# Mutating a minibinder against a Paenibacillus larvae phosphotransferase

The target is a phosphotransferase from Paenibacillus larvae, possibly a single domain of it.

Target sequence: MDVHMHSIQDEIMETLSAILSLQVLDAVPIHRGWLNLKWKVITDEGVMFVKQYSAERCQNIDLSEIYLTLRFQEFLHHSGIPCPLPIAKSGNLLHQTPGGQRFVVMPFCPGKWSSRAS

Starting binder: MISEEDREFIMEEIRKYTGENPEEVKSMSDEEAERLLKIIKKVMKKFDEEVIKLFFYLLKIMGPEIFLN

All structures here are computed models, and all binding outcomes are predictions drawn from them, not measurements.

## Round 1: N69Q

The starting binder is the first reference, the design against which a mutation is judged. Its last residue, Asn69, rests against the target's Phe108. Relative to the reference, N69Q makes an equivalent binder by prediction, so Asn69 stays.

Glutamine keeps the Phe108 contact, while the binder's Glu24 picks up the target's Trp34. The free chain end probably has room for a longer amide.

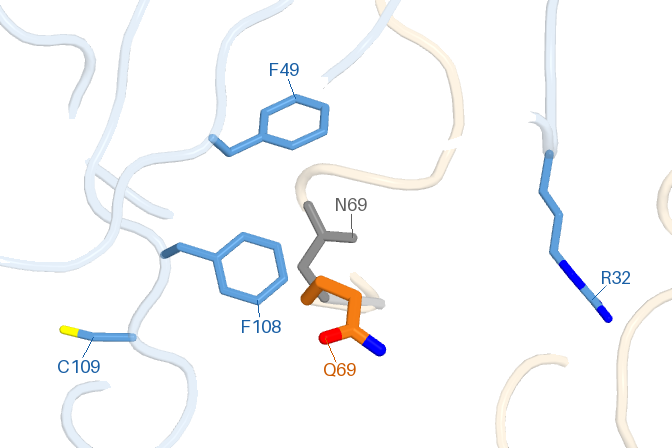
N69Q near target Arg32, Phe49, Phe108 and Cys109, with the old side chain gray, the new one orange and target residues blue. Dashes in these pictures mark polar contacts in a single prediction; some don't hold up in repeat predictions, and the text doesn't count them.

## Round 2: R35W

Arg35, in the binder's third helix, only grazes the target's Gly111 and Lys112. The R35W variant and the reference are predicted to bind about equally, and the mutation is set aside.

The indole lies against the target's Pro82. Aromatic rings often pair well with proline, but this contact may be too peripheral to matter.

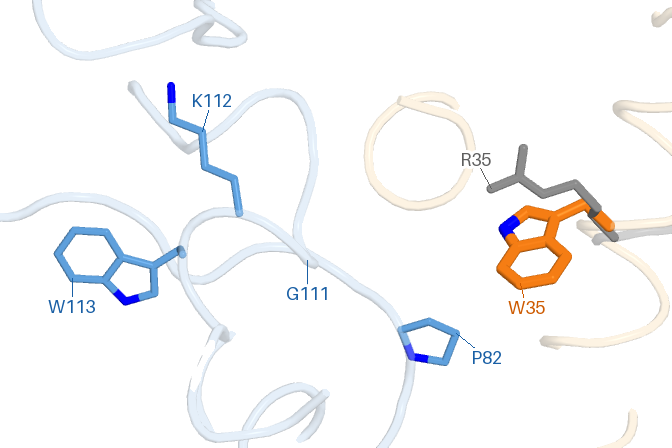
R35W with target Pro82, Gly111, Lys112 and Trp113.

## Round 3: L58E

Leu58, in the binder's fourth helix, meets Thr69, Phe72 and Gln73 on a target helix. With L58E present, the binder's hold is expected to stay much the same, and leucine is retained.

Glutamate keeps Thr69 and Phe72 but loses Gln73, and the binder's Lys46 comes against the target's Ser79. Glutamate's methylene groups may supply enough of leucine's packing.

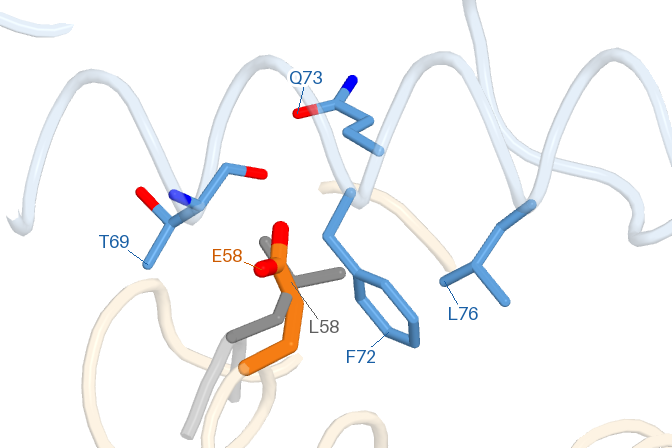
L58E with target Thr69, Phe72, Gln73 and Leu76.

## Round 4: E24D

Glu24, in the binder's second helix, has no lasting contact with the target. When E24D is modeled, the complex is essentially unaffected, so the reference stands.

Aspartate touches the target's Gly33. Shortening an acid at the edge of the interface apparently matters little.

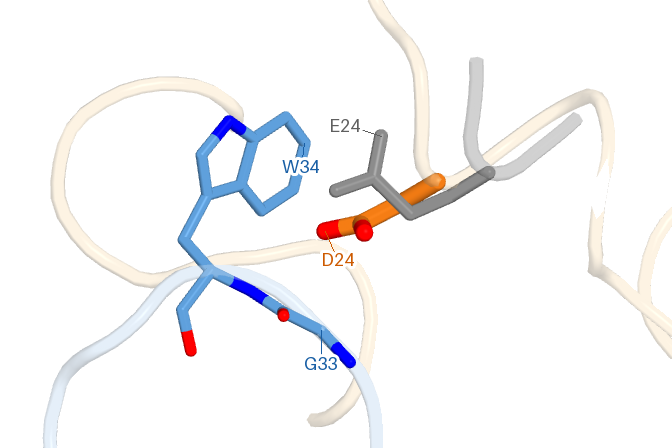
E24D with target Gly33 and Trp34.

## Round 5: F55I

Phe55, in the binder's fourth helix, lies against the target's Phe72. The computed verdict on F55I is strongly detrimental, and it is discarded.

The model cannot place this variant reliably, so there are no new contacts to read. A shorter, beta-branched side chain plausibly cannot replace the ring, either against Phe72 or within the binder's own fold.

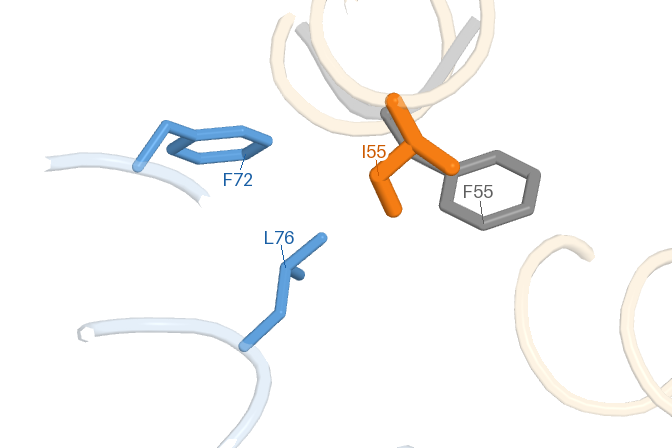
F55I with target Phe72 and Leu76.

## Round 6: E32L

Glu32, in the binder's third helix, forms a salt bridge with Arg32 in a target loop. Predicted binding after E32L is reduced, and glutamate stays.

Leucine merely brushes the arginine. Losing the charge pair with little packing in return is the likely cost.

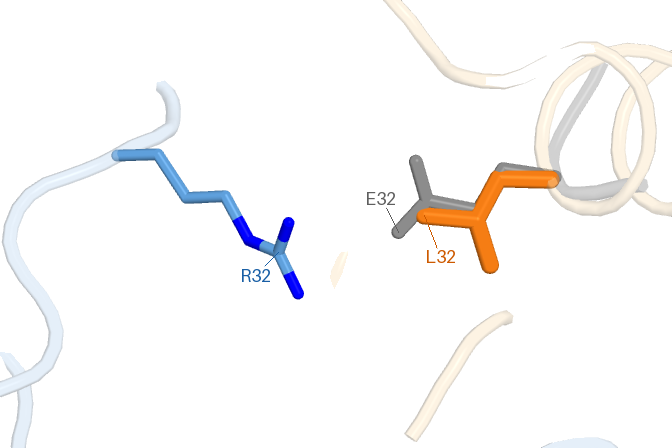
E32L with target Arg32.

## Round 7: Y57L

Tyr57, in the binder's fourth helix, hydrogen-bonds to the target's Glu65 and lies against both that residue and Thr69. Relative to the reference, Y57L makes a better binder by prediction, and the variant becomes the new reference.

Leucine keeps Thr69 and gives up the hydrogen bond. Nearby, the binder's Leu54 reaches the target's Leu68, and the binder's Ile61 reaches the target's Glu65. The smaller side chain may let the helices settle together, which could be worth more than an exposed hydrogen bond.

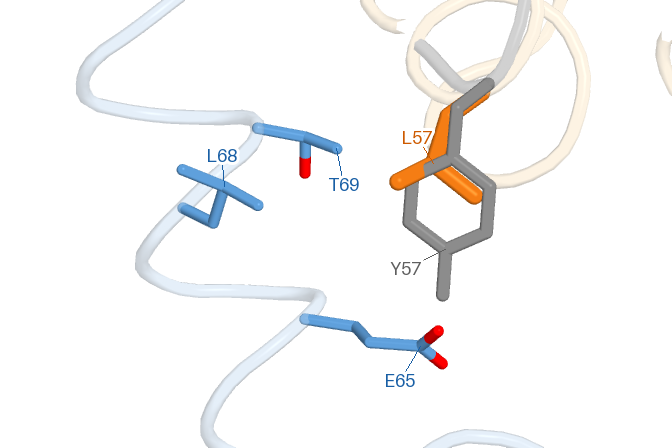
Y57L with target Glu65, Leu68 and Thr69.

## Round 8: L58A

The binder's Leu58 still spans the target's Thr69, Phe72 and Gln73. The L58A variant is predicted to bind more weakly than the reference and is dropped.

Alanine reaches only Thr69, and the binder's Met62 loses the target's Tyr53. Since glutamate was tolerated and kept Phe72, the position seems to need sufficient reach more than strict hydrophobicity.

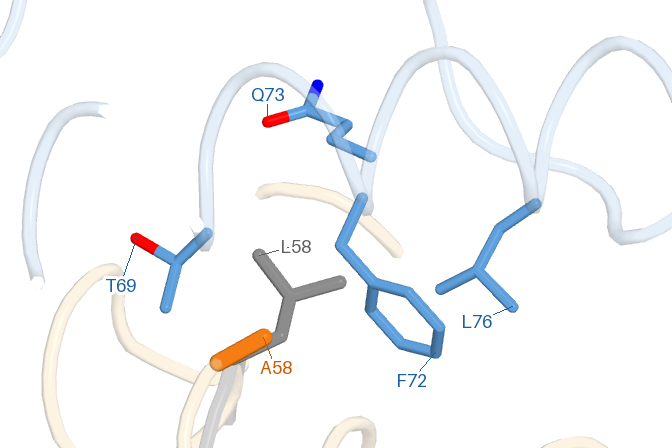
L58A with target Thr69, Phe72, Gln73 and Leu76.

## Round 9: L54F

Leu54, in the binder's fourth helix, now touches the target's Leu68 and Phe72. With L54F present, the binder's hold is expected to loosen, so leucine remains.

Phenylalanine has the same partners, and the contacts do not explain the decline. The rigid ring may simply fit less comfortably.

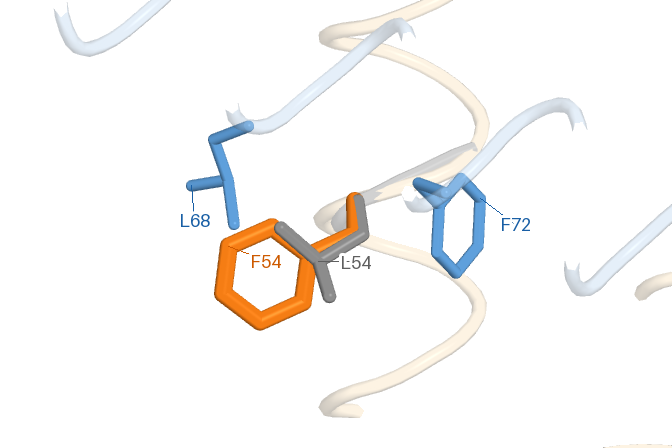
L54F with target Leu68 and Phe72.

## Round 10: I66H

Ile66, in the binder's fifth helix, nestles against the target's Gln73 and Met106. When I66H is modeled, the complex is greatly destabilized, and the mutation is rejected.

The binder shifts on the target. Histidine hydrogen-bonds to the target's Lys51, Tyr53 and Gln73 but leaves Met106. The binder's Glu65 gains a salt bridge to the target's Lys51, while its Lys42 loses the target's Gly80 and Ile81, and its Leu54 loses Leu68. The new polar bonds apparently cannot repay the disrupted packing.

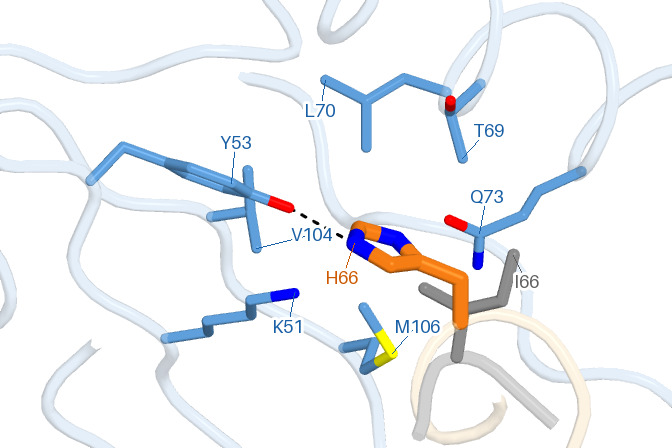
I66H, with the old binder laid onto the new pose, near target Lys51, Tyr53, Thr69, Gln73 and Met106.

## Round 11: E65K

The binder's Glu65, in its fifth helix, touches the target's Phe49 and forms salt bridges with Arg32 and Lys38. The computed verdict on E65K is severely detrimental, and the reference is unchanged.

Lysine finds no stable partner, and the binder's Ile66 loses the target's Gln73, although its Arg35 gains Trp113. Reversing the charge probably turns attraction to this basic patch into repulsion.

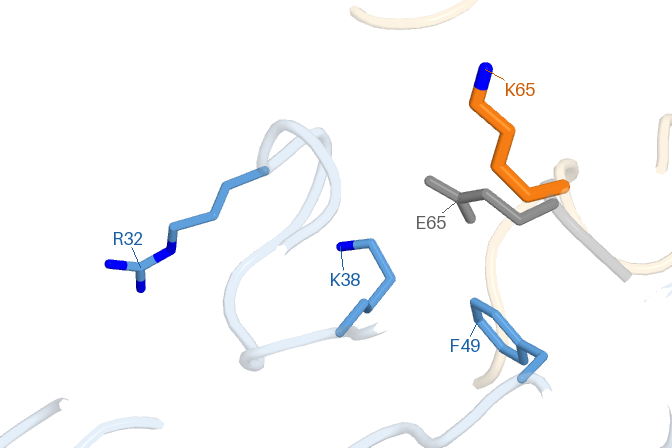
E65K with target Arg32, Lys38 and Phe49.

## Round 12: F67Y

Phe67, in the binder's fifth helix, sits against Ile81 and Cys83 in a target loop. Predicted binding after F67Y is sharply reduced, so phenylalanine stays.

Tyrosine keeps Cys83 but loses Ile81, while the binder's Phe47 gains the target's Leu76. The hydroxyl finds no hydrogen bond on the target and is probably costly to bury in this nonpolar site.

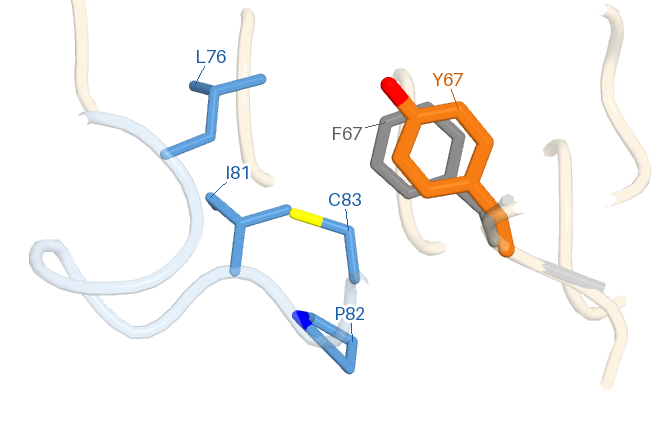
F67Y with target Leu76, Ile81, Pro82 and Cys83.

## Round 13: M62A

Met62, in the binder's fourth helix, touches the target's Tyr53 and Leu70, and its backbone hydrogen-bonds to Lys51. Relative to the reference, M62A makes a comparable binder by prediction and is not adopted.

The backbone bond survives, but the side-chain packing goes. The binder's Glu24 and Pro64 gain the target's Trp34, and its Lys60 gains the target's Ile61. These contacts may compensate, or the methionine side chain may contribute little.

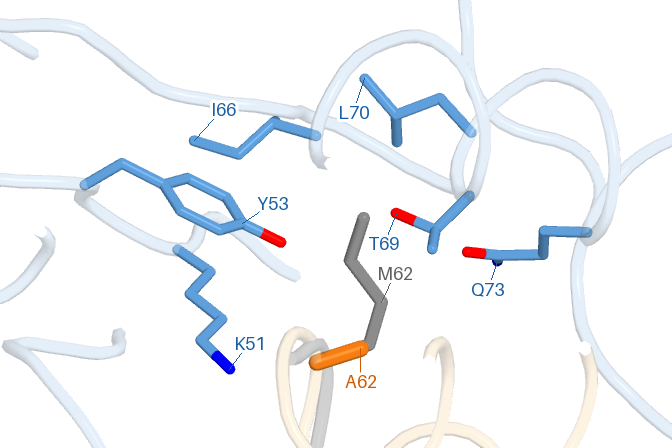
M62A near target Lys51, Tyr53, Ile66, Thr69, Leu70 and Gln73.

## Round 14: K42Y

Lys42, in the binder's third helix, hydrogen-bonds to the backbone of the target's Gly80 and touches Ile81. The K42Y variant is predicted to bind more tightly than the reference and replaces it, carrying Y57L along.

Tyrosine gives up the hydrogen bond, keeps Ile81 and reaches the target's Trp113. The binder's Lys38 and Ile39 also meet Trp113, and its Phe55 gains the target's Leu76. In exchange, the binder's Val43 and Phe47 leave Ile81, and its Lys46 loses a hydrogen bond to the target's Ser79. The new cluster around the tryptophan likely outweighs those losses.

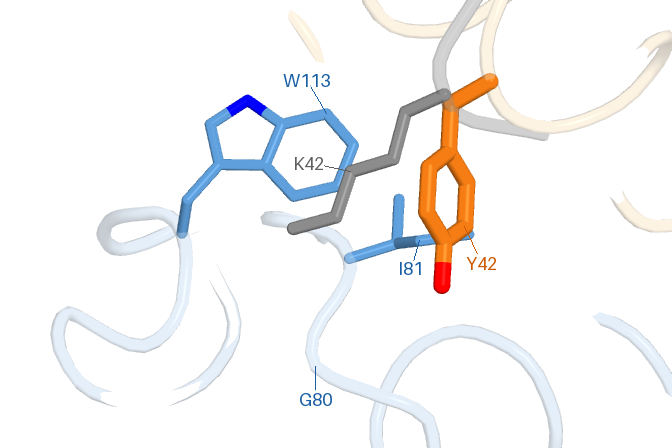
K42Y with target Gly80, Ile81 and Trp113.

## Round 15: I66Y

The binder's Ile66 now contacts the target's Phe49, Gln73 and Met106. With I66Y present, the binder's hold is expected to loosen drastically, and isoleucine is kept.

No dependable binding arrangement emerges. Together with the histidine result, this suggests a site that suits a compact aliphatic group and accommodates polar rings poorly.

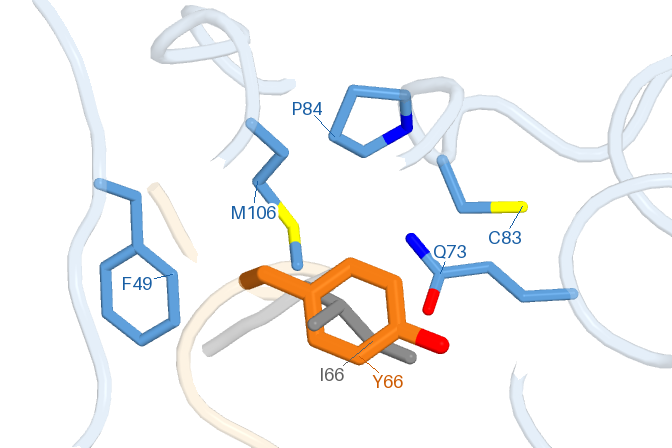
I66Y with target Phe49, Gln73, Cys83, Pro84 and Met106.

## Round 16: L57Y

The binder's Leu57 lies against the target's Glu65 and Thr69, and L57Y restores the starting residue. When it is modeled, the complex is greatly destabilized, so leucine stays.

The hydrogen bond to the target's Glu65 returns, but the binder's Lys38 loses the target's Trp113 and its Phe67 loses Leu76. As in round 7, the bulkier ring seems to hinder seating elsewhere, a cost that the hydrogen bond does not offset.

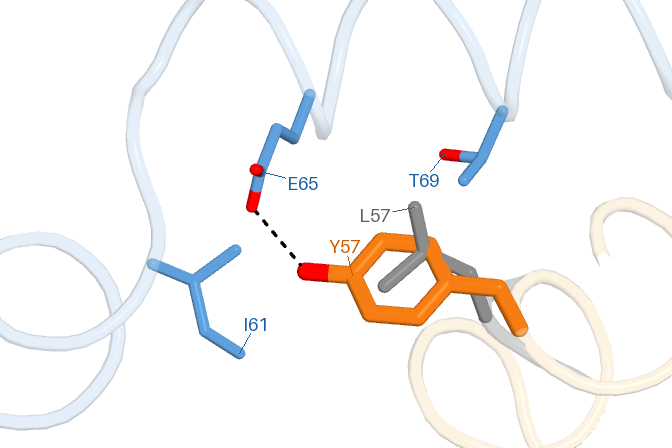
L57Y with target Ile61, Glu65 and Thr69.

## Round 17: G63Y

Gly63, in the loop between the binder's fourth and fifth helices, makes no persistent target contact. The computed verdict on G63Y is strongly detrimental, and glycine is retained.

The variant's position on the target is too uncertain to interpret. Glycine may permit a turn that other residues strain to adopt, or there may be no room for a ring.

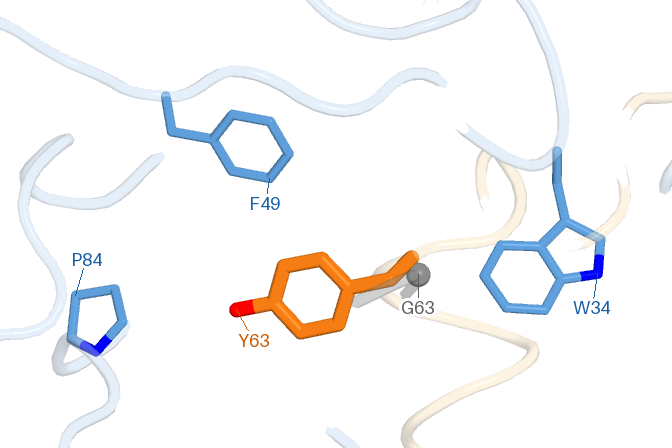
G63Y, with the variant laid onto the earlier design's pose, near target Trp34, Phe49 and Pro84.

## Round 18: L58W

The binder's Leu58 continues to touch the target's Thr69, Phe72 and Gln73. Predicted binding after L58W is greatly reduced, and the reference stands.

Tryptophan keeps those partners, adds the target's Leu76 and Cys83, and hydrogen-bonds to Gln73. However, the binder's Ile66 loses the target's Gln73 and Met106, and its Leu57 loses the target's Glu65. The indole probably crowds out its neighbors. With alanine apparently too small and glutamate tolerated, medium size looks best here.

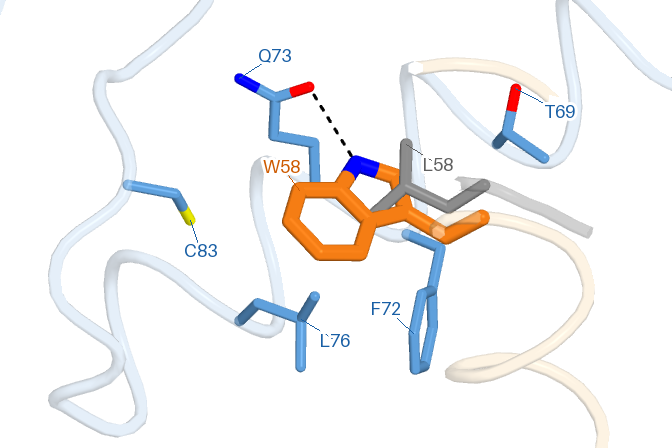
L58W with target Thr69, Phe72, Gln73, Leu76 and Cys83.

## The design with K42Y and Y57L

The best design carries K42Y and Y57L. It is predicted to bind far better than the starting binder, and its interface is modeled with confidence.

Final binder: MISEEDREFIMEEIRKYTGENPEEVKSMSDEEAERLLKIIKYVMKKFDEEVIKLFFLLLKIMGPEIFLN

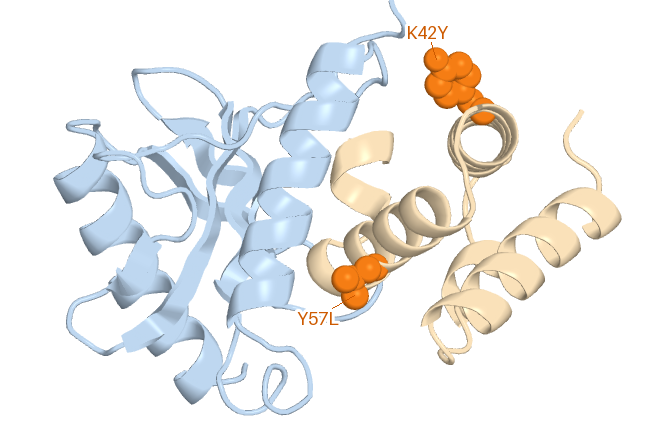
The final complex, with the target pale blue, the binder pale orange and side chains that differ from the start as orange spheres.

## What the predictions favor

Along the target helix bearing Thr69 and Phe72, the predictions favor a closely fitted binder surface: phenylalanine at 55, leucine at 54 and 57, and a medium-sized side chain at 58. Larger rings at 54, 57 or 58 fare worse, even when they add a hydrogen bond.

The binder's fifth helix does best with Ile66 against the target's Phe49 and Met106, and with Phe67, free of a hydroxyl, against Ile81 and Cys83. Gly63 just before this helix is best preserved despite its lack of contacts. In the third helix, tyrosine at 42 is favored, bridging the target's Ile81 and Trp113.

The target's Arg32 and Lys38 favor acidic partners, supplied by the binder's Glu32 and Glu65. Binder positions 24, 35, 62 and 69 tolerate the substitutions tried. The changes to avoid are removing or reversing those acidic charges, putting polar rings at 66 or 67, and adding bulk that makes local contacts at the expense of neighboring ones.